# An antibody Fv against a Saccharomonospora zinc-finger protein

The target is a zinc-finger domain-containing protein from Saccharomonospora.

Target sequence: MQRYLWQQAEGRRHAYDTARNPSPRAGESFTALCGQTVAPAPEDMIAGLWLAPTCHACEFQLAARVGWSRSELHRLRISQEGSTA

Starting heavy (HC) and light (LC) chains, each numbered sequentially: VH: QVQLQESGPGLVKPSETLSLTCTVSGGYVRRFSYALGWIRQPPGKGLEWIGSIFPEGSTNYNPSLKSRVTISVDTSKNQFSLKMNSMTAADTAVYYCARGPIYPNRETGLYRSQVLQYWGQGTLVTVSS VL: QSALTQPPSVSGAPGQRVAISCTGSSANIGAGNFVHWYQQLPRTAPKLLIYGNSNRPSGVPDRFSGSQSGTSASLVITGLQPEDEADYFCQSYDNSSNTWVFGTGTKVTVL

A model of the two together, with the target as the first chain:
Amino acid sequence: MQRYLWQQAEGRRHAYDTARNPSPRAGESFTALCGQTVAPAPEDMIAGLWLAPTCHACEFQLAARVGWSRSELHRLRISQEGSTA
Amino acid sequence: QVQLQESGPGLVKPSETLSLTCTVSGGYVRRFSYALGWIRQPPGKGLEWIGSIFPEGSTNYNPSLKSRVTISVDTSKNQFSLKMNSMTAADTAVYYCARGPIYPNRETGLYRSQVLQYWGQGTLVTVSS
Amino acid sequence: QSALTQPPSVSGAPGQRVAISCTGSSANIGAGNFVHWYQQLPRTAPKLLIYGNSNRPSGVPDRFSGSQSGTSASLVITGLQPEDEADYFCQSYDNSSNTWVFGTGTKVTVL
Repeated sequence: MQRYLWQQAEGRRHAYDTARNPSPRAGESFTALCGQTVAPAPEDMIAGLWLAPTCHACEFQLAARVGWSRSELHRLRISQEGSTA
Repeated sequence: QVQLQESGPGLVKPSETLSLTCTVSGGYVRRFSYALGWIRQPPGKGLEWIGSIFPEGSTNYNPSLKSRVTISVDTSKNQFSLKMNSMTAADTAVYYCARGPIYPNRETGLYRSQVLQYWGQGTLVTVSS
Repeated sequence: QSALTQPPSVSGAPGQRVAISCTGSSANIGAGNFVHWYQQLPRTAPKLLIYGNSNRPSGVPDRFSGSQSGTSASLVITGLQPEDEADYFCQSYDNSSNTWVFGTGTKVTVL
């Protein structure tokens, strides 16, 4: 099992630490890497049905934890600021 | 809004190498939750998956094309690329870049991209004999 | 080509129902791999129409529906409209070749 996995919940795809919660269940809250507590709906438990946007804070935290370079973290951070219409 | 745009030559001579680039705007090219891919469509025909590249750098190629395909990412230019060697008339097609979510397999921990959510507009590549 | 098999064309009058089959094998649809559908309007890129057998992305009208049974899938368009005239492709993952496979494509003509 990988240390960090993704789970769709509450309109976003969130990353979580499997050492803290190895398997979030529908209706059960988990703490995402972004610090938010979210709960998946039953439809969120089907991995092939995930089209929700990525939680950027989760992605940034994950990138930092797995050792992305300072320049890559910077590019990741600045790229989200122009995405909203 | 993430947008993908293909660029490269529209005409390639037989036996030469095709080199296409996909420029990503409105987002970063390297995302943990997405794989990047190339698909082609010969005129009047169906779609064919060429290959995909994952955020950790691993690639998966269509076995029928694998010997002559390379997909790579240039994070400094926010682009990813397709190189295809030994082009023939059968390779004439519209080439699309695309992006789709990665889905983890909880039992194996392997990532898969199963749906193509974002597509470029496509670029016609003609191989003239 | 080892593709998912679709009828080359189907047609219907405005307001009618058309169905598009997507026939696979035990190595793809029959293995429990999801079927996705793409709509390709003339001279445009494909657009995701149905994902995960039966789910519609935001913005896709409810007259489009998908289903899967056994080794096959179906896309149904009810209340056919002139703007539905397009090519339609199914897609699944094939376990035996470890590749993404698309259907052969179906041209929908509105009479």

All structures and binding outcomes here are computed, not measured.

## CDR-H1 and the target's helices

Candidate 1 mutates HC Phe32 to Asp, HC Tyr103 to Arg and LC Phe34 to Glu. The predicted outcome is a large loss against the starting design. HC Phe32 normally sits among target Trp6, Leu62, Ala63, Val66 and Trp68, while the other rings cover the target's Ile46–Trp50 loop. No reliable pose emerges, plausibly because charges suit these nonpolar surfaces poorly.

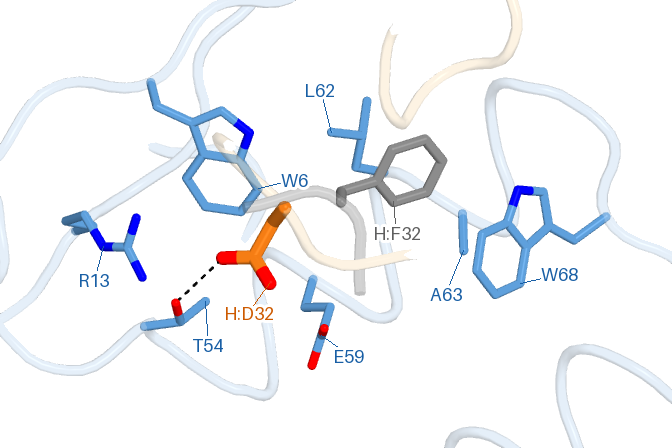
HC Phe32 to Asp near target Trp6, Leu62 and Trp68, with the old side chain gray, the new orange and target residues blue. The close-ups each come from a single predicted structure, whose polar contacts are dashed; the text counts only contacts that most of the models share.

Candidate 2, HC Arg31 to Ser with HC Ile102 to Val, shows predicted binding superior to the running best. A hydrogen bond from HC Ser31 replaces the salt bridge to target Glu59, suggesting that a small polar group suffices. HC residue 102, in CDR-H3, only grazes target Arg13 either way. Both mutations carry forward.

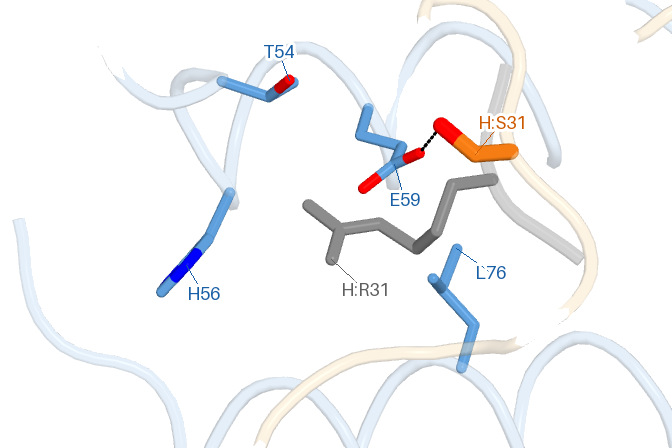
HC Arg31 to Ser near target Thr54, His56 and Glu59.

In candidate 3, HC Arg30 to Val, HC Ser33 to Arg and LC Pro57 to Tyr are a major setback for predicted binding. The pose is uncertain. Valine cannot keep the salt bridge to target Glu72, and arginine may crowd the site where serine hydrogen-bonds to target Thr54.

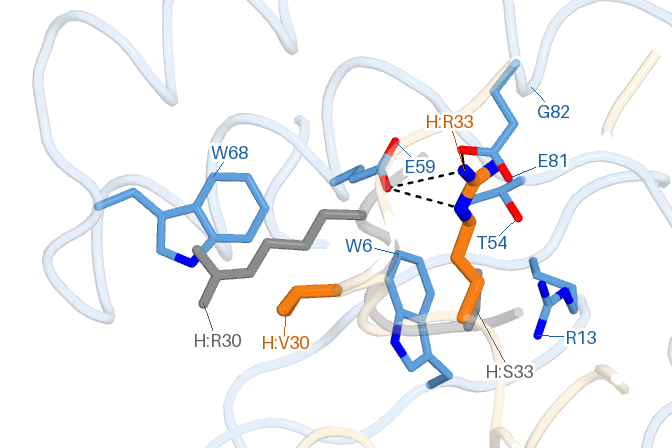
HC Ser33 to Arg and Arg30 to Val near target Trp6, Thr54 and Trp68.

Candidate 4, HC Phe32 to Tyr with HC Val102 back to Ile, is modelled to bind less favorably than the running best. Tyrosine gains hydrogen bonds to target Trp68 and, through its backbone, Trp6, but loses Ala63. The hydroxyl may fit this nonpolar pocket poorly, though the reversion could also contribute.

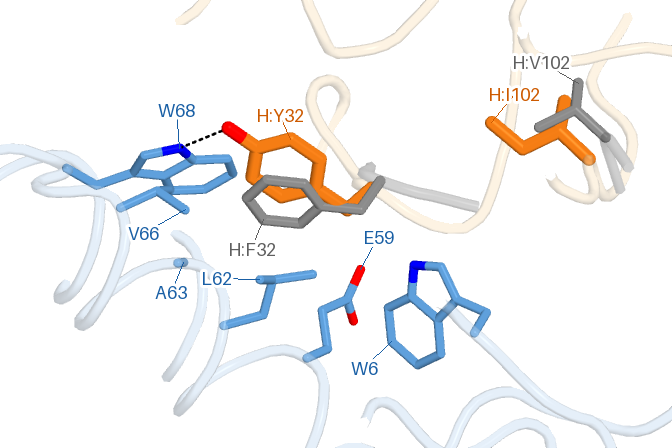
HC Phe32 to Tyr and Val102 to Ile, with target Trp6, Ala63 and Trp68.

Candidate 5 mutates HC Tyr28 to Phe, HC Tyr34 to His and HC Tyr103 to Leu. The computed outcome is a large loss. The hydrogen bonds from HC Tyr28 to target Glu72 and HC Tyr34 to target Arg13 disappear. Leucine keeps target Trp50 but misses Ala47 and Gly48.

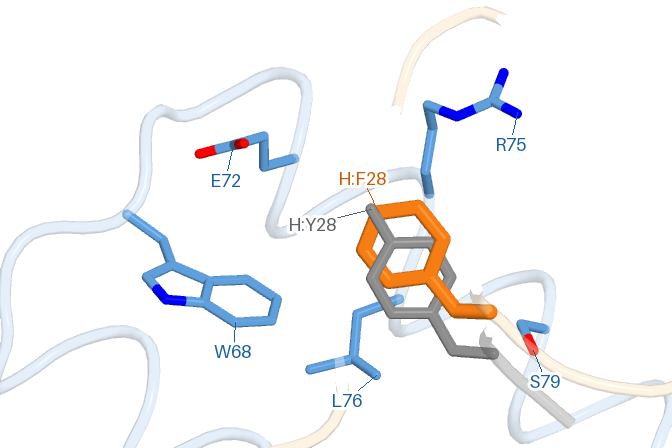
HC Tyr28 to Phe near target Trp68, Glu72 and Arg75.

Candidate 6, HC Tyr28 to Phe with LC Gly52 to Ser, is inferior to the running best in predicted binding. Phenylalanine still lies against the target helix but cannot hydrogen-bond to Glu72. The serine's new bond to the target Gly48 backbone apparently does not compensate.

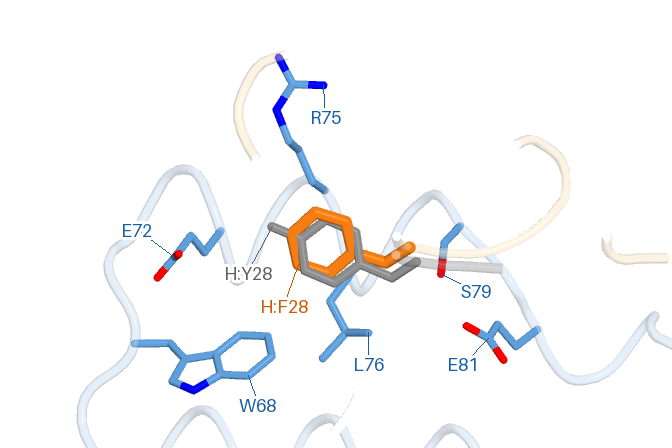
HC Tyr28 to Phe near target Glu72, Arg75 and Leu76.

In candidate 7, HC Arg30 to Phe, HC Phe32 to Leu and HC Pro55 to Ala are a severe setback for modelled binding. HC Phe30 retains target Trp68 but forfeits the Glu72 salt bridge, a likely cost. HC Leu32 stays in the pocket, and HC residue 55 has no stable contact either way.

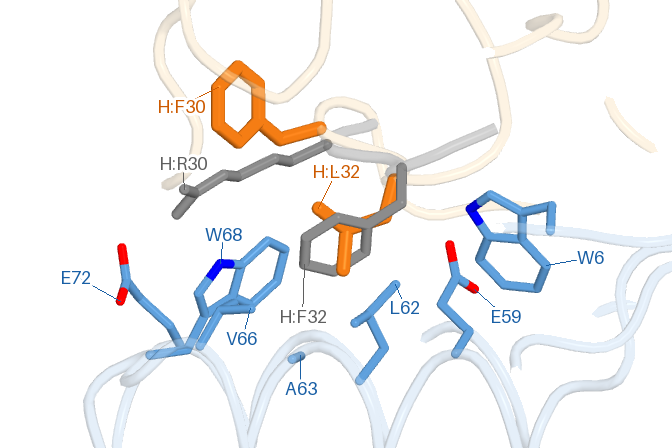
HC Phe32 to Leu and Arg30 to Phe near target Leu62, Trp68 and Glu72.

## The target's Arg13 and Ile46–Thr54 loop

Candidate 8, with HC Arg30 to Pro, HC Tyr34 to Asn and LC Asn55 to Ile, binds far less favorably than the running best in simulation. The original side chains meet target Glu72, Arg13 and Leu49, respectively. Proline removes a charge and may distort CDR-H1, but there is no dependable pose to check.

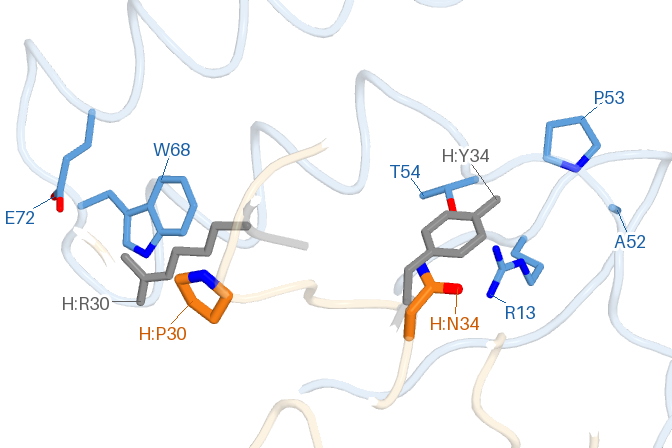
HC Tyr34 to Asn and Arg30 to Pro near target Arg13 and Glu72.

Candidate 9 mutates HC Tyr103 to Leu and LC Pro57 to Gly. The predicted outcome is essentially no change. Leucine keeps target Ala47 while releasing Gly48 and Trp50, and glycine leaves target Leu51, so these contacts seem dispensable. Neither mutation is kept.

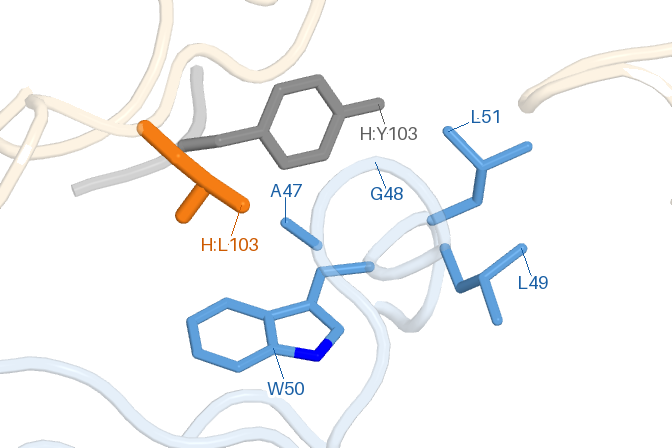
HC Tyr103 to Leu near target Ala47, Gly48 and Trp50.

Candidate 10, with HC Tyr28 to Leu, HC Arg30 to Phe and HC Tyr103 to Leu, is far inferior to the running best in computed binding. The binder cannot be placed reliably. Since HC Leu103 is tolerated in candidate 9, losing the polar partners of target Glu72 is the likelier cause.

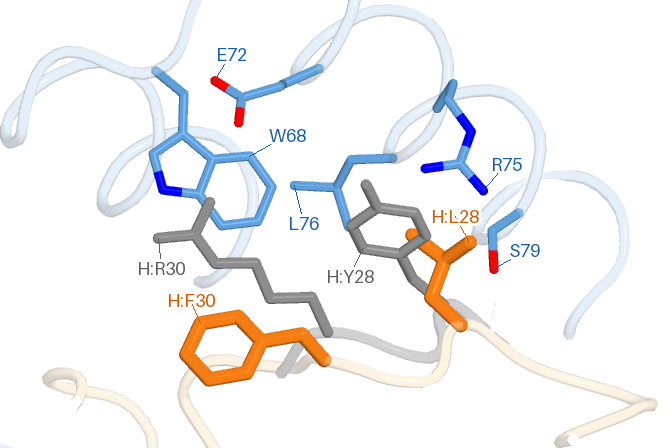
HC Tyr28 to Leu and Arg30 to Phe near target Trp68 and Glu72.

In candidate 11, HC Tyr34 to Lys, HC Tyr103 to Met and HC Gly109 to Pro are a large setback for predicted binding. Lysine replaces a hydrogen bond to target Arg13 with a nearby positive charge, probably repelling it. The pose shifts, with methionine reaching target Trp6 and Arg13, and proline making no lasting contact.

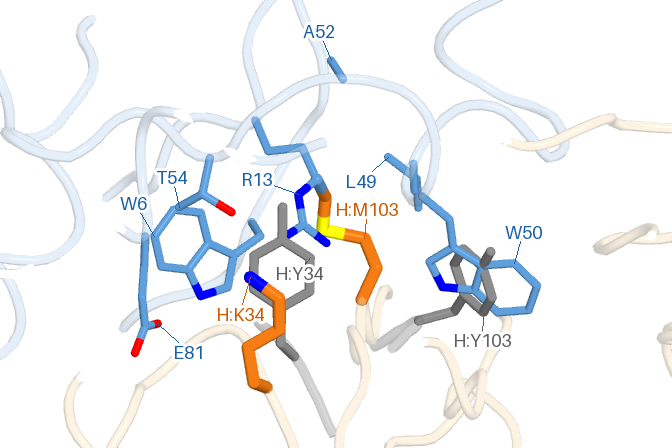
HC Tyr103 to Met and Tyr34 to Lys near target Trp6, Arg13 and Trp50.

## The Trp6 pocket of the target and the binder's CDR-H3

Candidate 12, with HC Phe32 to Leu, HC Ser33 to Gly and LC Asn55 to Arg, is modelled to bind more favorably than the running best. Leucine keeps target Leu62, Ala63 and Trp68, loses Trp6 and Val66, and adds a backbone hydrogen bond to Glu59. Glycine retains only the backbone bond to target Arg13, while arginine still rests on target Leu49. Smaller side chains may let CDR-H1 settle, though no mutation is isolated. All three carry forward.

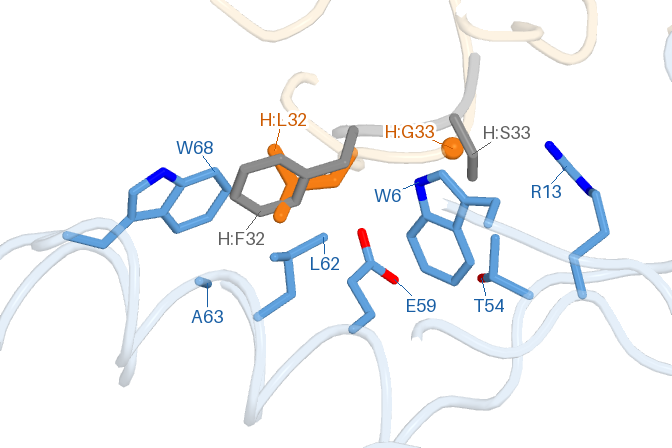
HC Phe32 to Leu and Ser33 to Gly near target Arg13, Glu59 and Leu62.

Candidate 13 mutates HC Ser113 to Val and HC Gln114 to Ser. The predicted outcome is an improvement. Where glutamine only brushes target Gly48, the shorter serine nestles against it and hydrogen-bonds to its backbone. HC residue 113 stays without a steady contact but could help shape CDR-H3. Both mutations carry forward.

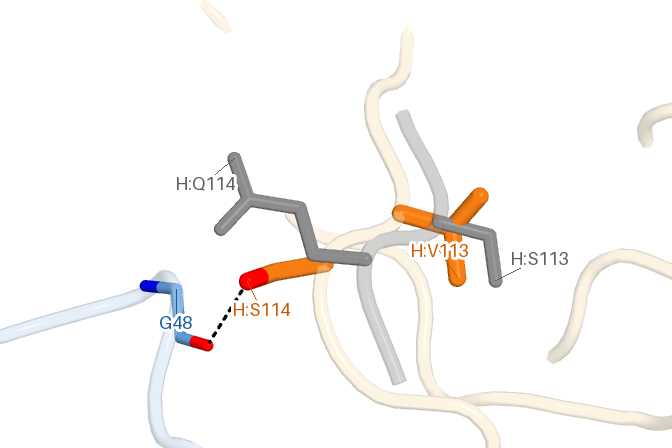
HC Gln114 to Ser and Ser113 to Val, with target Gly48.

Candidate 14, with HC Leu32 to Thr, HC Gly33 to Gln and LC Tyr51 to Phe, shows predicted binding far inferior to the running best. Threonine loses target Ala63 and the backbone bonds to Trp6 and Glu59. Glutamine hydrogen-bonds to target Arg13 and Thr54, and phenylalanine preserves the framework contacts with target Leu49 and Leu51. An underfilled pocket may outweigh the new polar contacts.

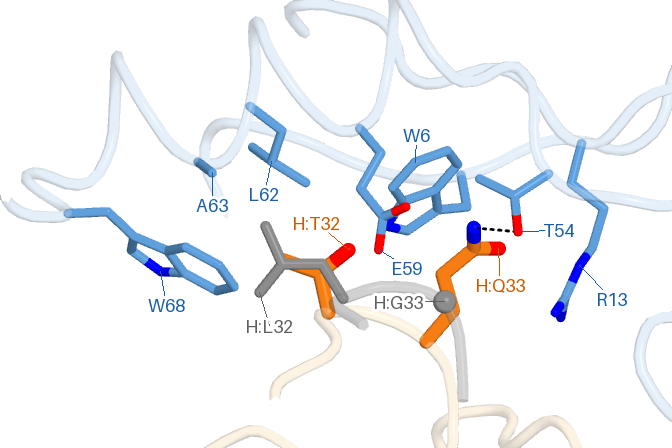
HC Leu32 to Thr and Gly33 to Gln near target Trp6, Arg13 and Leu62.

In candidate 15, HC Pro101 to Tyr and LC Gly52 to Pro are a major setback for computed binding. Tyrosine keeps target Arg13 and Trp50. The new proline meets target Gly48, while HC Tyr103 and HC Ser114 stop packing there. These changes hardly explain so large a loss, which may reflect backbone strain.

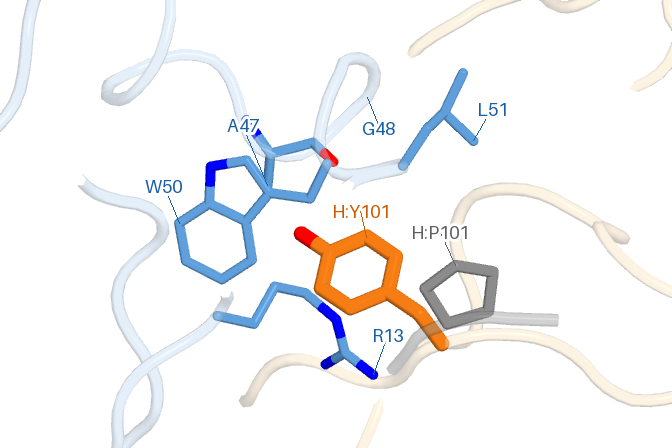
HC Pro101 to Tyr near target Arg13, Gly48 and Trp50.

Candidate 16, with HC Tyr34 to Gln, HC Tyr103 to Leu and HC Gln117 to Val, binds far less favorably than the running best in simulation. HC Gln34 scarcely reaches target Arg13, leucine loses target Trp50, and valine cannot keep the hydrogen bond to the target Leu51 backbone. The lost polar contacts probably matter most.

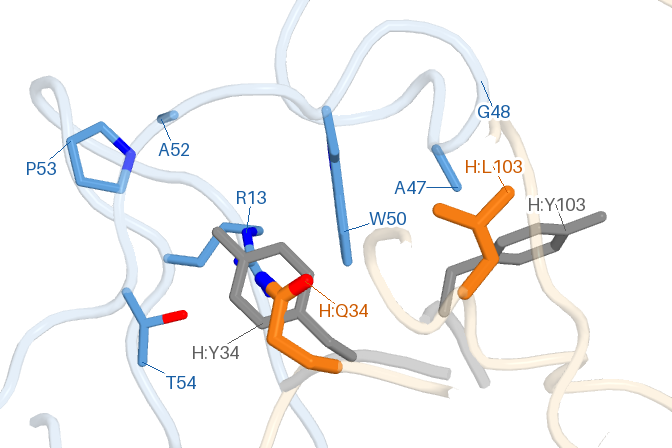
HC Tyr103 to Leu and Tyr34 to Gln near target Arg13, Ala47 and Trp50.

## The whole interface

Candidate 13 is the overall best, predicted to bind far better than the start, with a confidently modelled interface. It carries HC Ser31, Leu32, Gly33, Val102, Val113 and Ser114, plus LC Arg55.

Final sequences: VH: QVQLQESGPGLVKPSETLSLTCTVSGGYVRSLGYALGWIRQPPGKGLEWIGSIFPEGSTNYNPSLKSRVTISVDTSKNQFSLKMNSMTAADTAVYYCARGPVYPNRETGLYRVSVLQYWGQGTLVTVSS VL: QSALTQPPSVSGAPGQRVAISCTGSSANIGAGNFVHWYQQLPRTAPKLLIYGNSRRPSGVPDRFSGSQSGTSASLVITGLQPEDEADYFCQSYDNSSNTWVFGTGTKVTVL

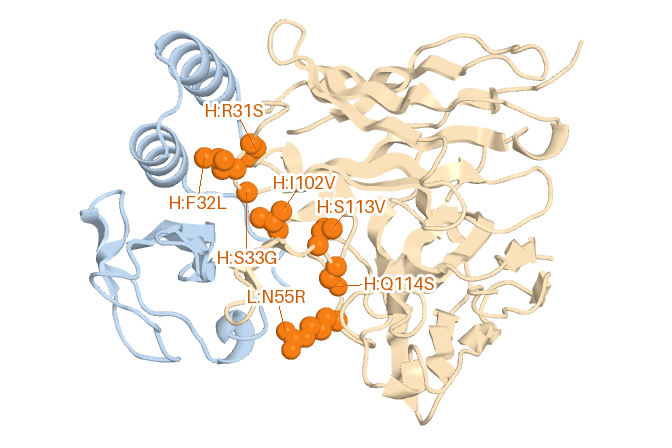
The final complex, with the target pale blue, the binder pale orange and side chains that differ from the start as orange spheres.

Because mutations come in groups, individual preferences are inferred. In CDR-H1, the predictions favor HC Tyr28 against the target helix, HC Arg30 paired with target Glu72, and HC Tyr34 bonded to target Arg13. They favor a hydrophobic leucine or phenylalanine at HC 32, flanked by small residues.

Along the target's Ile46–Leu51 stretch, they favor backbone hydrogen-bond partners at HC 114 and 117, with nonpolar cover from HC Pro101, LC Phe34 and LC Tyr51. HC 103 appears to tolerate leucine. They disfavor polar or charged residues at HC 32, long side chains at HC 33, positive charge beside target Arg13, and replacing HC Arg30 or HC Tyr34.